The starting design is an 86-residue helical minibinder that lies across a β-sheet and adjoining loop of its target, the mitochondrial small ribosomal subunit protein bS6m from birds (Neognathae).

Target: MPRYELALILKAMQRPETAAVLKRTVEALMERGAIVRNLENLGERALPYKISKHNHRHRRGGYFLVDLEGPPSIVSTMMDHLGRDIDIIRRAFIKYPVSKTEECSGIVPVNCEDKLIPKKK

Starting binder: SNAAVEALWEDLMAELREDFGEDPQPEDFGDPAVQEMPRLMMKARRETEATKSPSLKRIMIVLFRDMIQHFRRMLAEAEARQAAQQ

This is the structural model for those sequences.
């Protein structure tokens, strides 16, 4: 599966609210078939300019990077999803060149069963 | 130094240069409402270039691209206002 980084700038909020946003973002990624490999907190920082989003102007934001693997379709669907989240100021997917050498195949287990999709009642 | 990060940055600097010249200055733009953005962009450029953390630098590059797009919108709006006023 392709590997991405999801860059997130969150609204400046208290830690419980920030954690809730990150949790629902990770859950949304996993629902769309992603494997989340890492989440990096880069801290709350001043924004380079006052950014208007959801009828507010923001001077500061929380910087995060999510390291994930997922199907290419995740990019457009998550961009739409994250764009509607009032606590997310900015989001962007970053794709890196992968190793040129892919001779060692079979490292990826075929559709590892994650129990992230609950059954309907 | 992460070579992939540097390549992304260089592509963005080429885009900036093509659209606004190598070193856009506040006085190059007649509308006072837009003049602060070139100053902020040059500050953000310096801070991004000085950043050592590859992770932080990638986000700063993303935000710099956002600044360029925002500045384009501000200029288009300013030009539209001038055209309407004569």
């Amino acid at each position: 599966m392709p590997r991405y980084e999801l860059a997130l700038i969150l609204k400046a909020m208290q830690r419980p609210e920030t954690a809730a946003v990150l949790k629902r973002t990770v859950e949304a990624l996993m629902e769309r078939g992603a494997i989340v490999r890492n989440l990096e907190n880069l801290g709350e920082r001043a924004l380079p300019y006052k950014i208007s989003k959801h009828n507010h102007r923001h001077r500061r934001g929380g910087y995060f990077l999510v390291d994930l693997e997922g199907p290419p379709s995740i990019v457009s669907t998550m961009m739409d999803h994250l764009g509607r989240d009032i606590d997310i100021i900015r989001r962007a997917f970053i794709k890196y060149p992968v190793s040129k050498t892919e001779e060692c195949s079979g490292i990826v287990p075929v559709n590892c069963e994650d129990k992230l999709i609950p059954k309907k009642k | 130094s992460n070579a992939a990060v540097e390549a992304l940055w260089e592509d963005l600097m080429a885009e900036l240069r093509e659209d606004f010249g190598e070193d856009p200055q506040p006085e190059d733009f007649g509308d006072p409402a837009v003049q602060e953005m070139p100053r902020l962009m040059m500050k953000a450029r310096r801070e991004t270039e000085a950043t050592k953390s590859p992770s932080l630098k990638r986000i700063m590059i993303v935000l710099f691209r956002d600044m360029i797009q925002h500045f384009r919108r501000m200029l288009a709006e300013a030009e539209a206002r001038q055209a309407a006023q004569q």

All structures and outcomes here are a model's predictions, and none has been verified by experiment.

Helix 3 of the binder supplies most of the interface. Its L56, I59, V62 and L63 form a hydrophobic stripe over the target's I9, L42, Y63, L65, A92 and I94, while M67 and H70, joined by M37 from helix 2, gather around the loop bearing target P48 and Y49. Along the edges, binder S55 hydrogen-bonds to target E40, binder R58 pairs with target E5, and binder D66 engages target Y49 and R90. Each mutant edits the binder and is compared with the parent, the best design up to that point.

The mutant A4R/M37V/M67E scores far below the parent. The model can no longer place the binder reliably. Position 4 had no stable contact, but both methionines rested against target Y49, and M67 also against P48. Valine shortens the reach from helix 2, and glutamate brings a charge to these rings, so either could plausibly disrupt the loop contact.

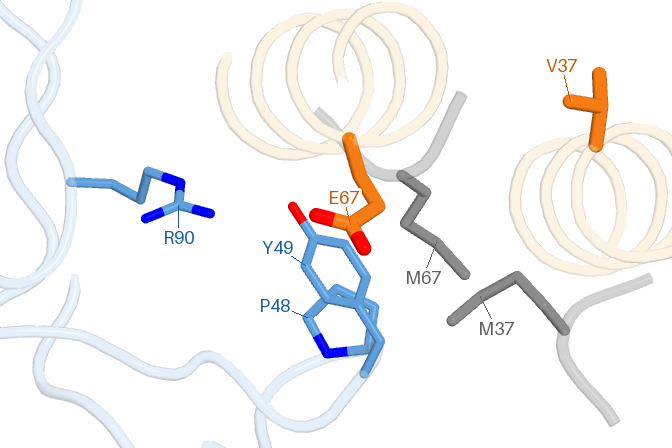
M67E and M37V near target P48, Y49 and R90, with old side chains gray, new ones orange and target residues blue. Each close-up shows one of several predicted models, with close polar atoms joined by dashes; the text goes by what most predictions agree on, which may be fewer bonds.

With L56Y/I59L/L63I, computed binding goes down sharply. The binder shifts: Y56 keeps target R45 but loses Y63, L59 keeps target L42 and Y63 but loses L65, and I63 retains the old leucine's partners. Leucine and isoleucine differ only in branching, so the stripe appears to need a particular shape as well as hydrophobicity, although the tyrosine may account for much of the loss.

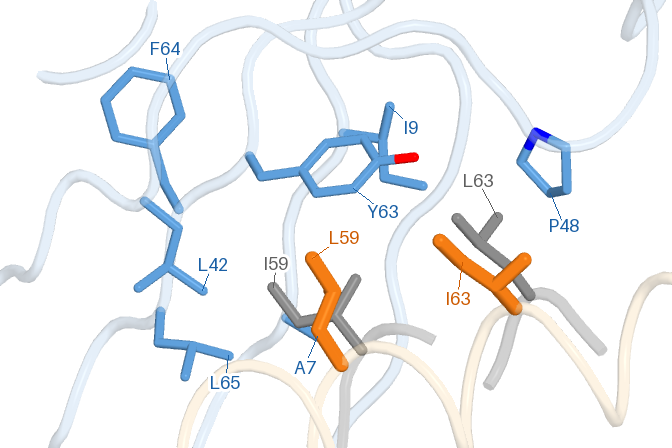
I59L and L63I among target I9, L42, P48, Y63 and L65.

L40E/I59Q brings a large predicted loss. No dependable binding mode remains. Binder I59 sat against target L42, Y63 and L65, where a glutamine amide would probably shed water without finding good hydrogen bonds. Binder L40 only grazed target P48 and Y49, but its replacement adds a charge beside that loop.

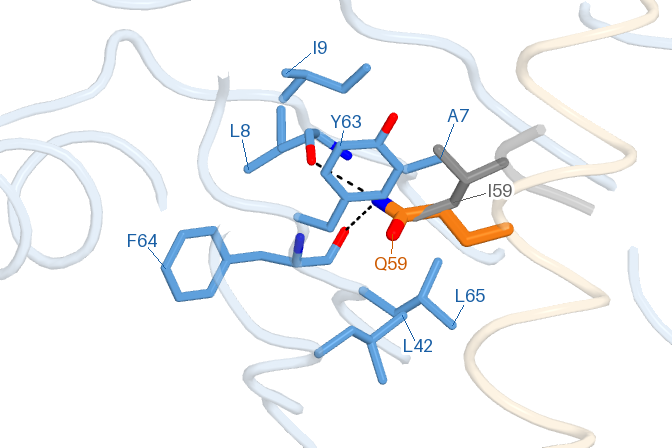
I59Q facing target L42, Y63 and L65.

I59M/M67Y ranks far worse than the parent. Both new side chains are largely nonpolar, yet the binder's placement becomes uncertain. A long, flexible methionine may fit target L42, Y63 and L65 less well than a compact branched residue, and a rigid tyrosine may not mold itself to target P48 and Y49 as M67 did.

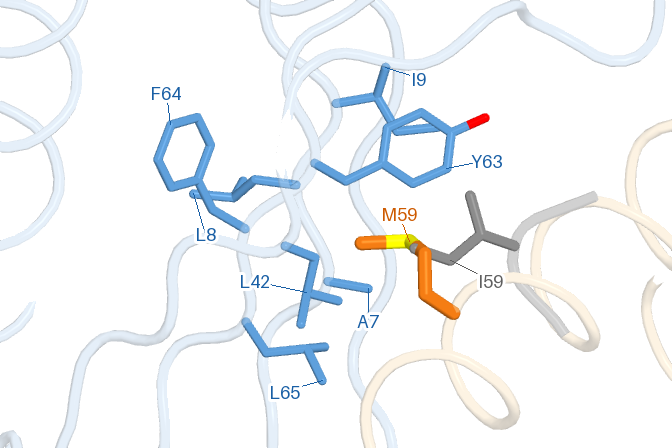
I59M with target A7, I9, L42, Y63 and L65.

The aromatic mutant L56Y/R58F/M67Y underperforms badly in silico. It yields no trustworthy complex. Phenylalanine cannot make the salt bridge from binder R58 to target E5, and the tyrosines add bulk where L56 met target R45 and Y63 and where M67 met the loop. Any of these edits could be responsible.

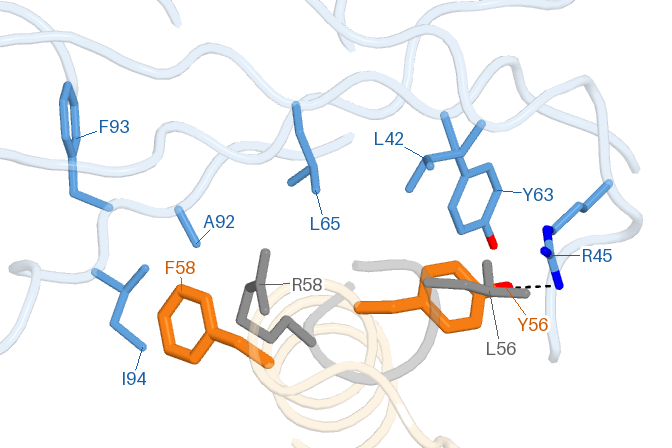
R58F and L56Y near target L42, R45, Y63 and I94.

Computed binding falls steeply for I59F/V62A. The model finds no settled position for the binder. Phenylalanine probably crowds the site formed by target L42, Y63 and L65, while alanine withdraws the methyl groups that V62 laid against target A92 and I94. Bulk added on one helical turn does not seem to compensate for bulk removed from the next.

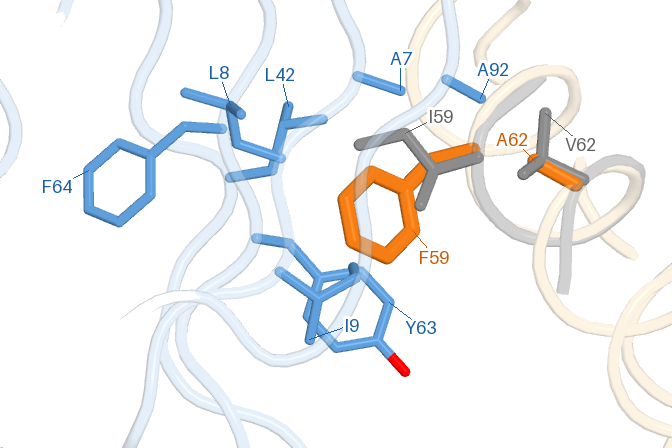
I59F and V62A, overlaid on the parent's pose, with target L42, Y63 and A92.

L16Y/I59V scores above the parent. Valine keeps isoleucine's β-branch and its contacts with target L42, Y63 and L65 despite being a carbon shorter, and binder R58 now also lies against target I94. The smaller residue may let helix 3 seat more comfortably. Position 16 in helix 1 has no lasting target contact before or after, but an indirect contribution cannot be excluded. This mutant becomes the parent.

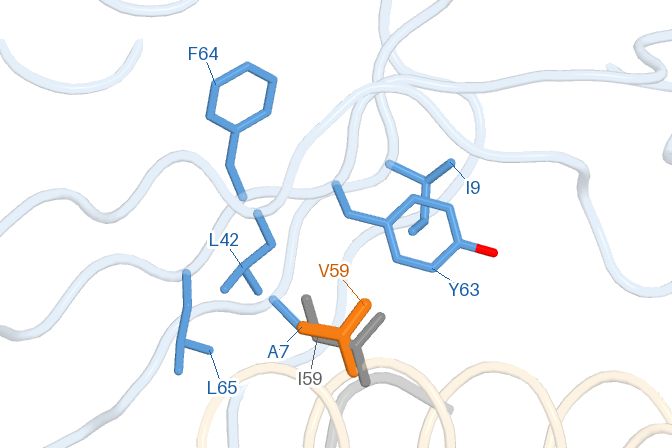
I59V beside target L42, Y63 and L65.

For E18A/A33D/A44S, the predicted loss is large. The docking becomes unreliable, although binder E18 and A33 had no stable hold on the target and A44 only brushed target P48. The contacts offer little explanation; polar replacements for two alanines might unsettle helix 2.

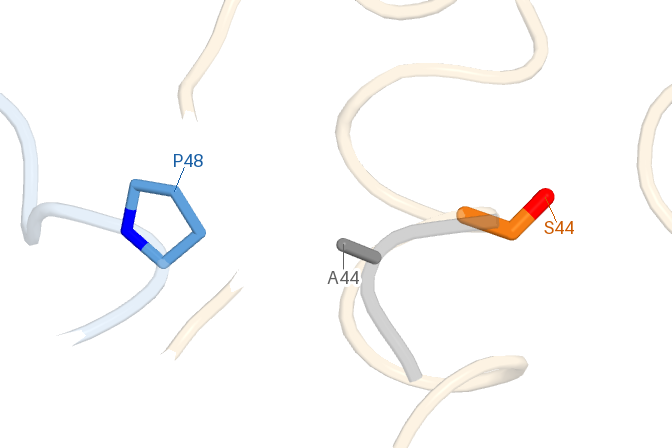
A44S, overlaid on the parent's pose, near target P48.

L56M/M67W scores well below the parent, by a wide margin. The model cannot settle on an interface. Methionine lacks the branched tip that L56 set against target R45 and Y63, and tryptophan may be too bulky for the place M67 occupied beside target P48 and Y49.

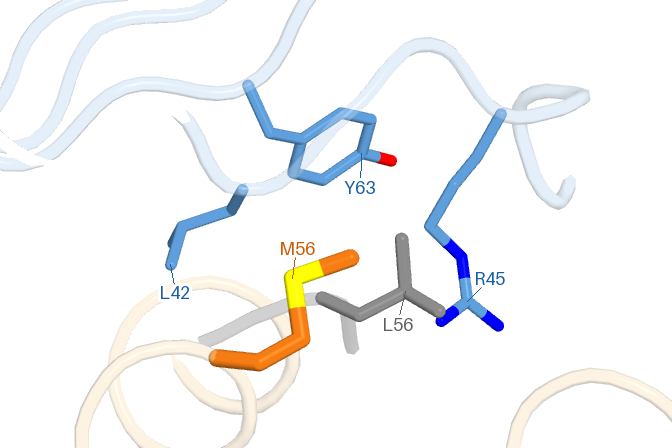
L56M next to target L42, R45 and Y63.

E18A/P38V/M42K outperforms the parent in silico. None of these binder positions touches the target consistently, before or after, but binder V62 gains a contact with target A7. The effect is presumably indirect: replacing proline restores a backbone NH in helix 2 and could adjust how it supports helix 3. No edit can be credited alone, though E18A is evidently tolerable in this company. All three are carried into the new parent.

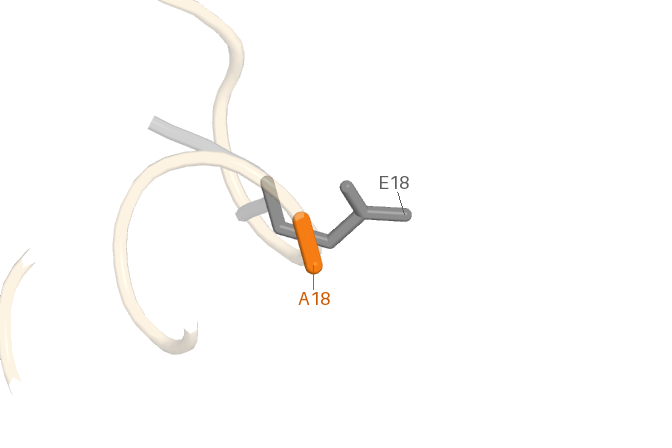
E18A, with no target residue near enough to be drawn.

A44L/L56Y sends computed binding far down. No convincing complex is found. Both edits add volume, one where binder A44 skimmed target P48 and the other where L56 lay against target R45 and Y63. Tyrosine at 56 has now accompanied heavy losses with different partners, which suggests that the ring fits poorly.

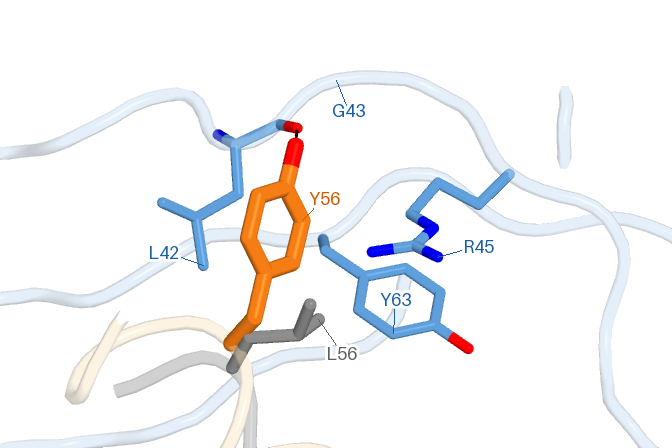
L56Y near target L42, R45 and Y63.

V38A/T48I/V59I ranks worse than the parent. The helix 2 edits stay clear of the target. The restored isoleucine keeps target Y63 and L65 but now reaches A7 and I9 in place of L42, while binder L56 loses target Y63 and binder V62 loses A7. Its extra carbon seems to cost its neighbors some of their fit, consistent with the earlier gain that accompanied valine.

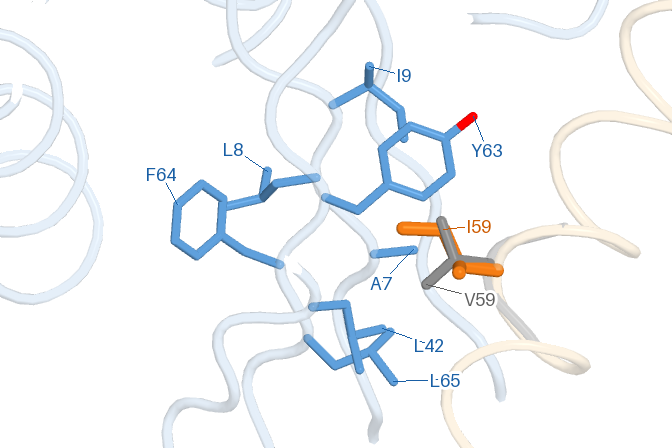
V59I among target A7, I9, L42, Y63 and L65.

A predicted loss follows S1Y/A4T. Binder position 1 remains without a steady partner, while T4 presses against target P97, which alanine only grazed. The contacts do not explain the decline, and a closer touch at the periphery need not make a better design.

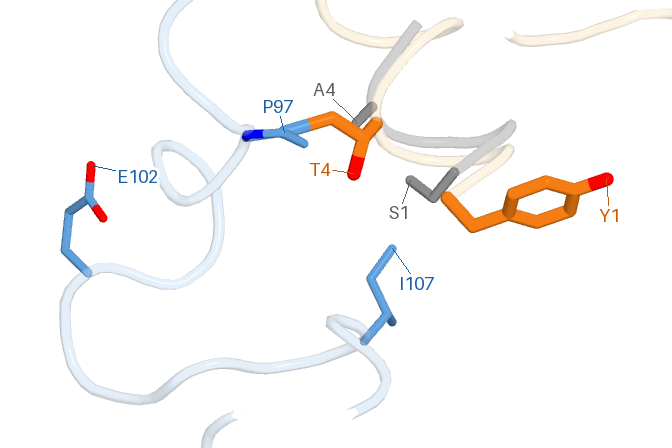
S1Y and A4T with target P97, E102 and I107.

L40A/L56I/L63V underperforms the parent in silico. The binder moves, and each edited position gives something up. Binder L40 had come to rest against target Y49, whereas alanine just brushes P48. I56 meets target L42 instead of R45 and Y63, and V63 keeps target I9 and P48 but loses Y63. Leucine's reach probably matters at these positions, especially for covering target Y63.

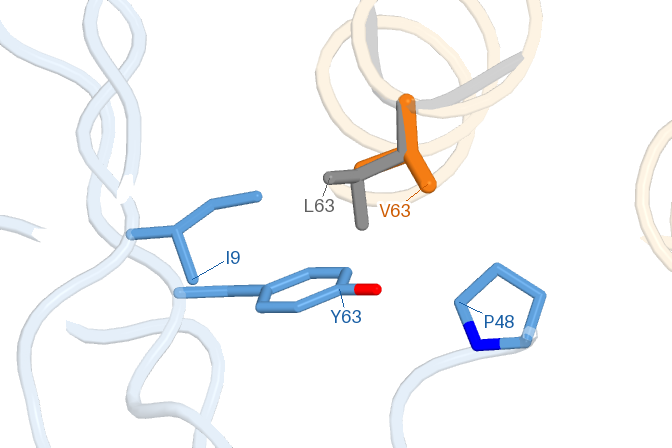
L63V with target I9, P48 and Y63, the parent overlaid on the mutant's pose.

S1D/L56F/H70M scores far below the parent. The binder's position is left in doubt. Position 1 had no stable contact, but methionine removes the ring that H70 held against target Y49. Phenylalanine at 56 lacks tyrosine's hydroxyl, so if that position is at fault, shape or bulk is a likelier cause than polarity.

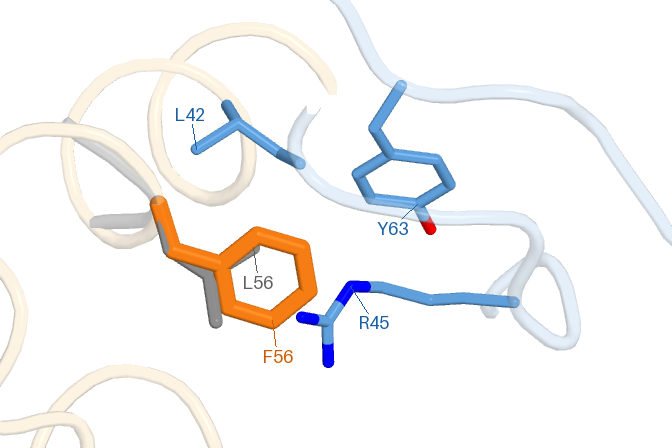
L56F, overlaid on the parent's pose, near target L42, R45 and Y63.

Computed binding goes down with F20Y/Q35E/K42R. These conservative edits make no lasting target contacts, nor did the residues they replace. Nevertheless the binder shifts, its S55 parting from target L42 and its V62 from target A7. Changes in helices 1 and 2 seem able to alter how helix 3 sits, by a route the contacts do not reveal.

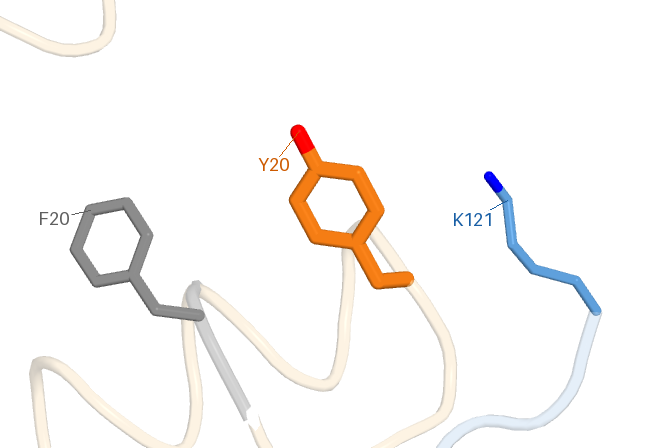
F20Y and target K121, the parent overlaid on the mutant's pose.

L56H/V62L incurs a heavy predicted loss. The model offers no reliable arrangement of the two chains. Histidine puts a polar ring where leucine met target R45 and Y63. Binder V62 already fitted against target A7, A92 and I94, so the longer leucine may push the helix off the sheet.

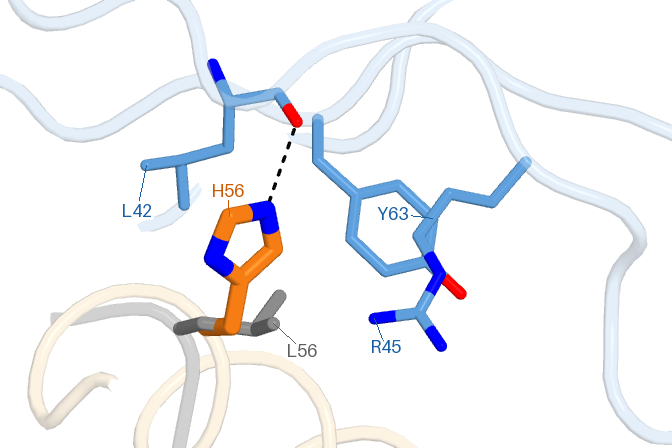
L56H beside target L42, R45 and Y63.

L56N/L63F/M67N ranks far worse than the parent. Again the interface is undefined. The asparagines replace nonpolar surface against target R45 and Y63 and against the P48 and Y49 loop, while phenylalanine may overfill the space that binder L63 occupied among target I9, P48 and Y63.

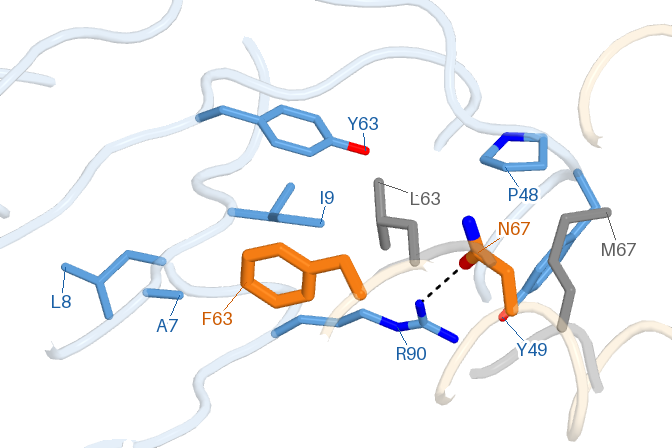
L63F and M67N with target I9, P48, Y49 and Y63.

The best design is therefore the standing parent, L16Y/E18A/P38V/M42K/I59V. It ranks far better than the start and has a confidently predicted interface, with V59 its only edited residue in steady contact with the target.

Final binder: SNAAVEALWEDLMAEYRADFGEDPQPEDFGDPAVQEMVRLMKKARRETEATKSPSLKRVMIVLFRDMIQHFRRMLAEAEARQAAQQ

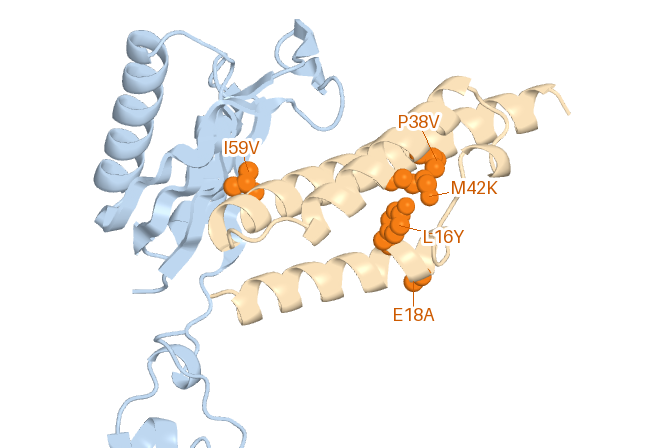
The final complex, with the target pale blue, the binder pale orange and side chains that differ from the start as orange spheres.

Against this target, the predictions favor a helix with closely fitted aliphatic side chains. Binder position 59 suits a small β-branched residue, preferably valine, against target L42, Y63 and L65, and position 62 a valine against target A7, A92 and I94. Leucines at 56 and 63 have the reach to flank target Y63. Around the target's P48 and Y49 loop, the favored binder residues are nonpolar M37, L40 and M67, with the ring of H70. At the margins, the best design keeps S55 hydrogen-bonded to target E40, R58 paired with target E5, and D66 bonded to target Y49 and R90, though S55 and D66 were never varied.

The predictions disfavor aromatic or polar replacements at binder positions 56, 59 and 67, added bulk at 62 or 63, and shortening at 40, 62 or 63. Every mutant that altered L56 or M67 lost ground. Because edits always came in groups, these preferences are inferences from recurring patterns. The combination the model favors is a light trim at the center of the interface, with the surrounding contacts preserved and the supporting helices edited cautiously.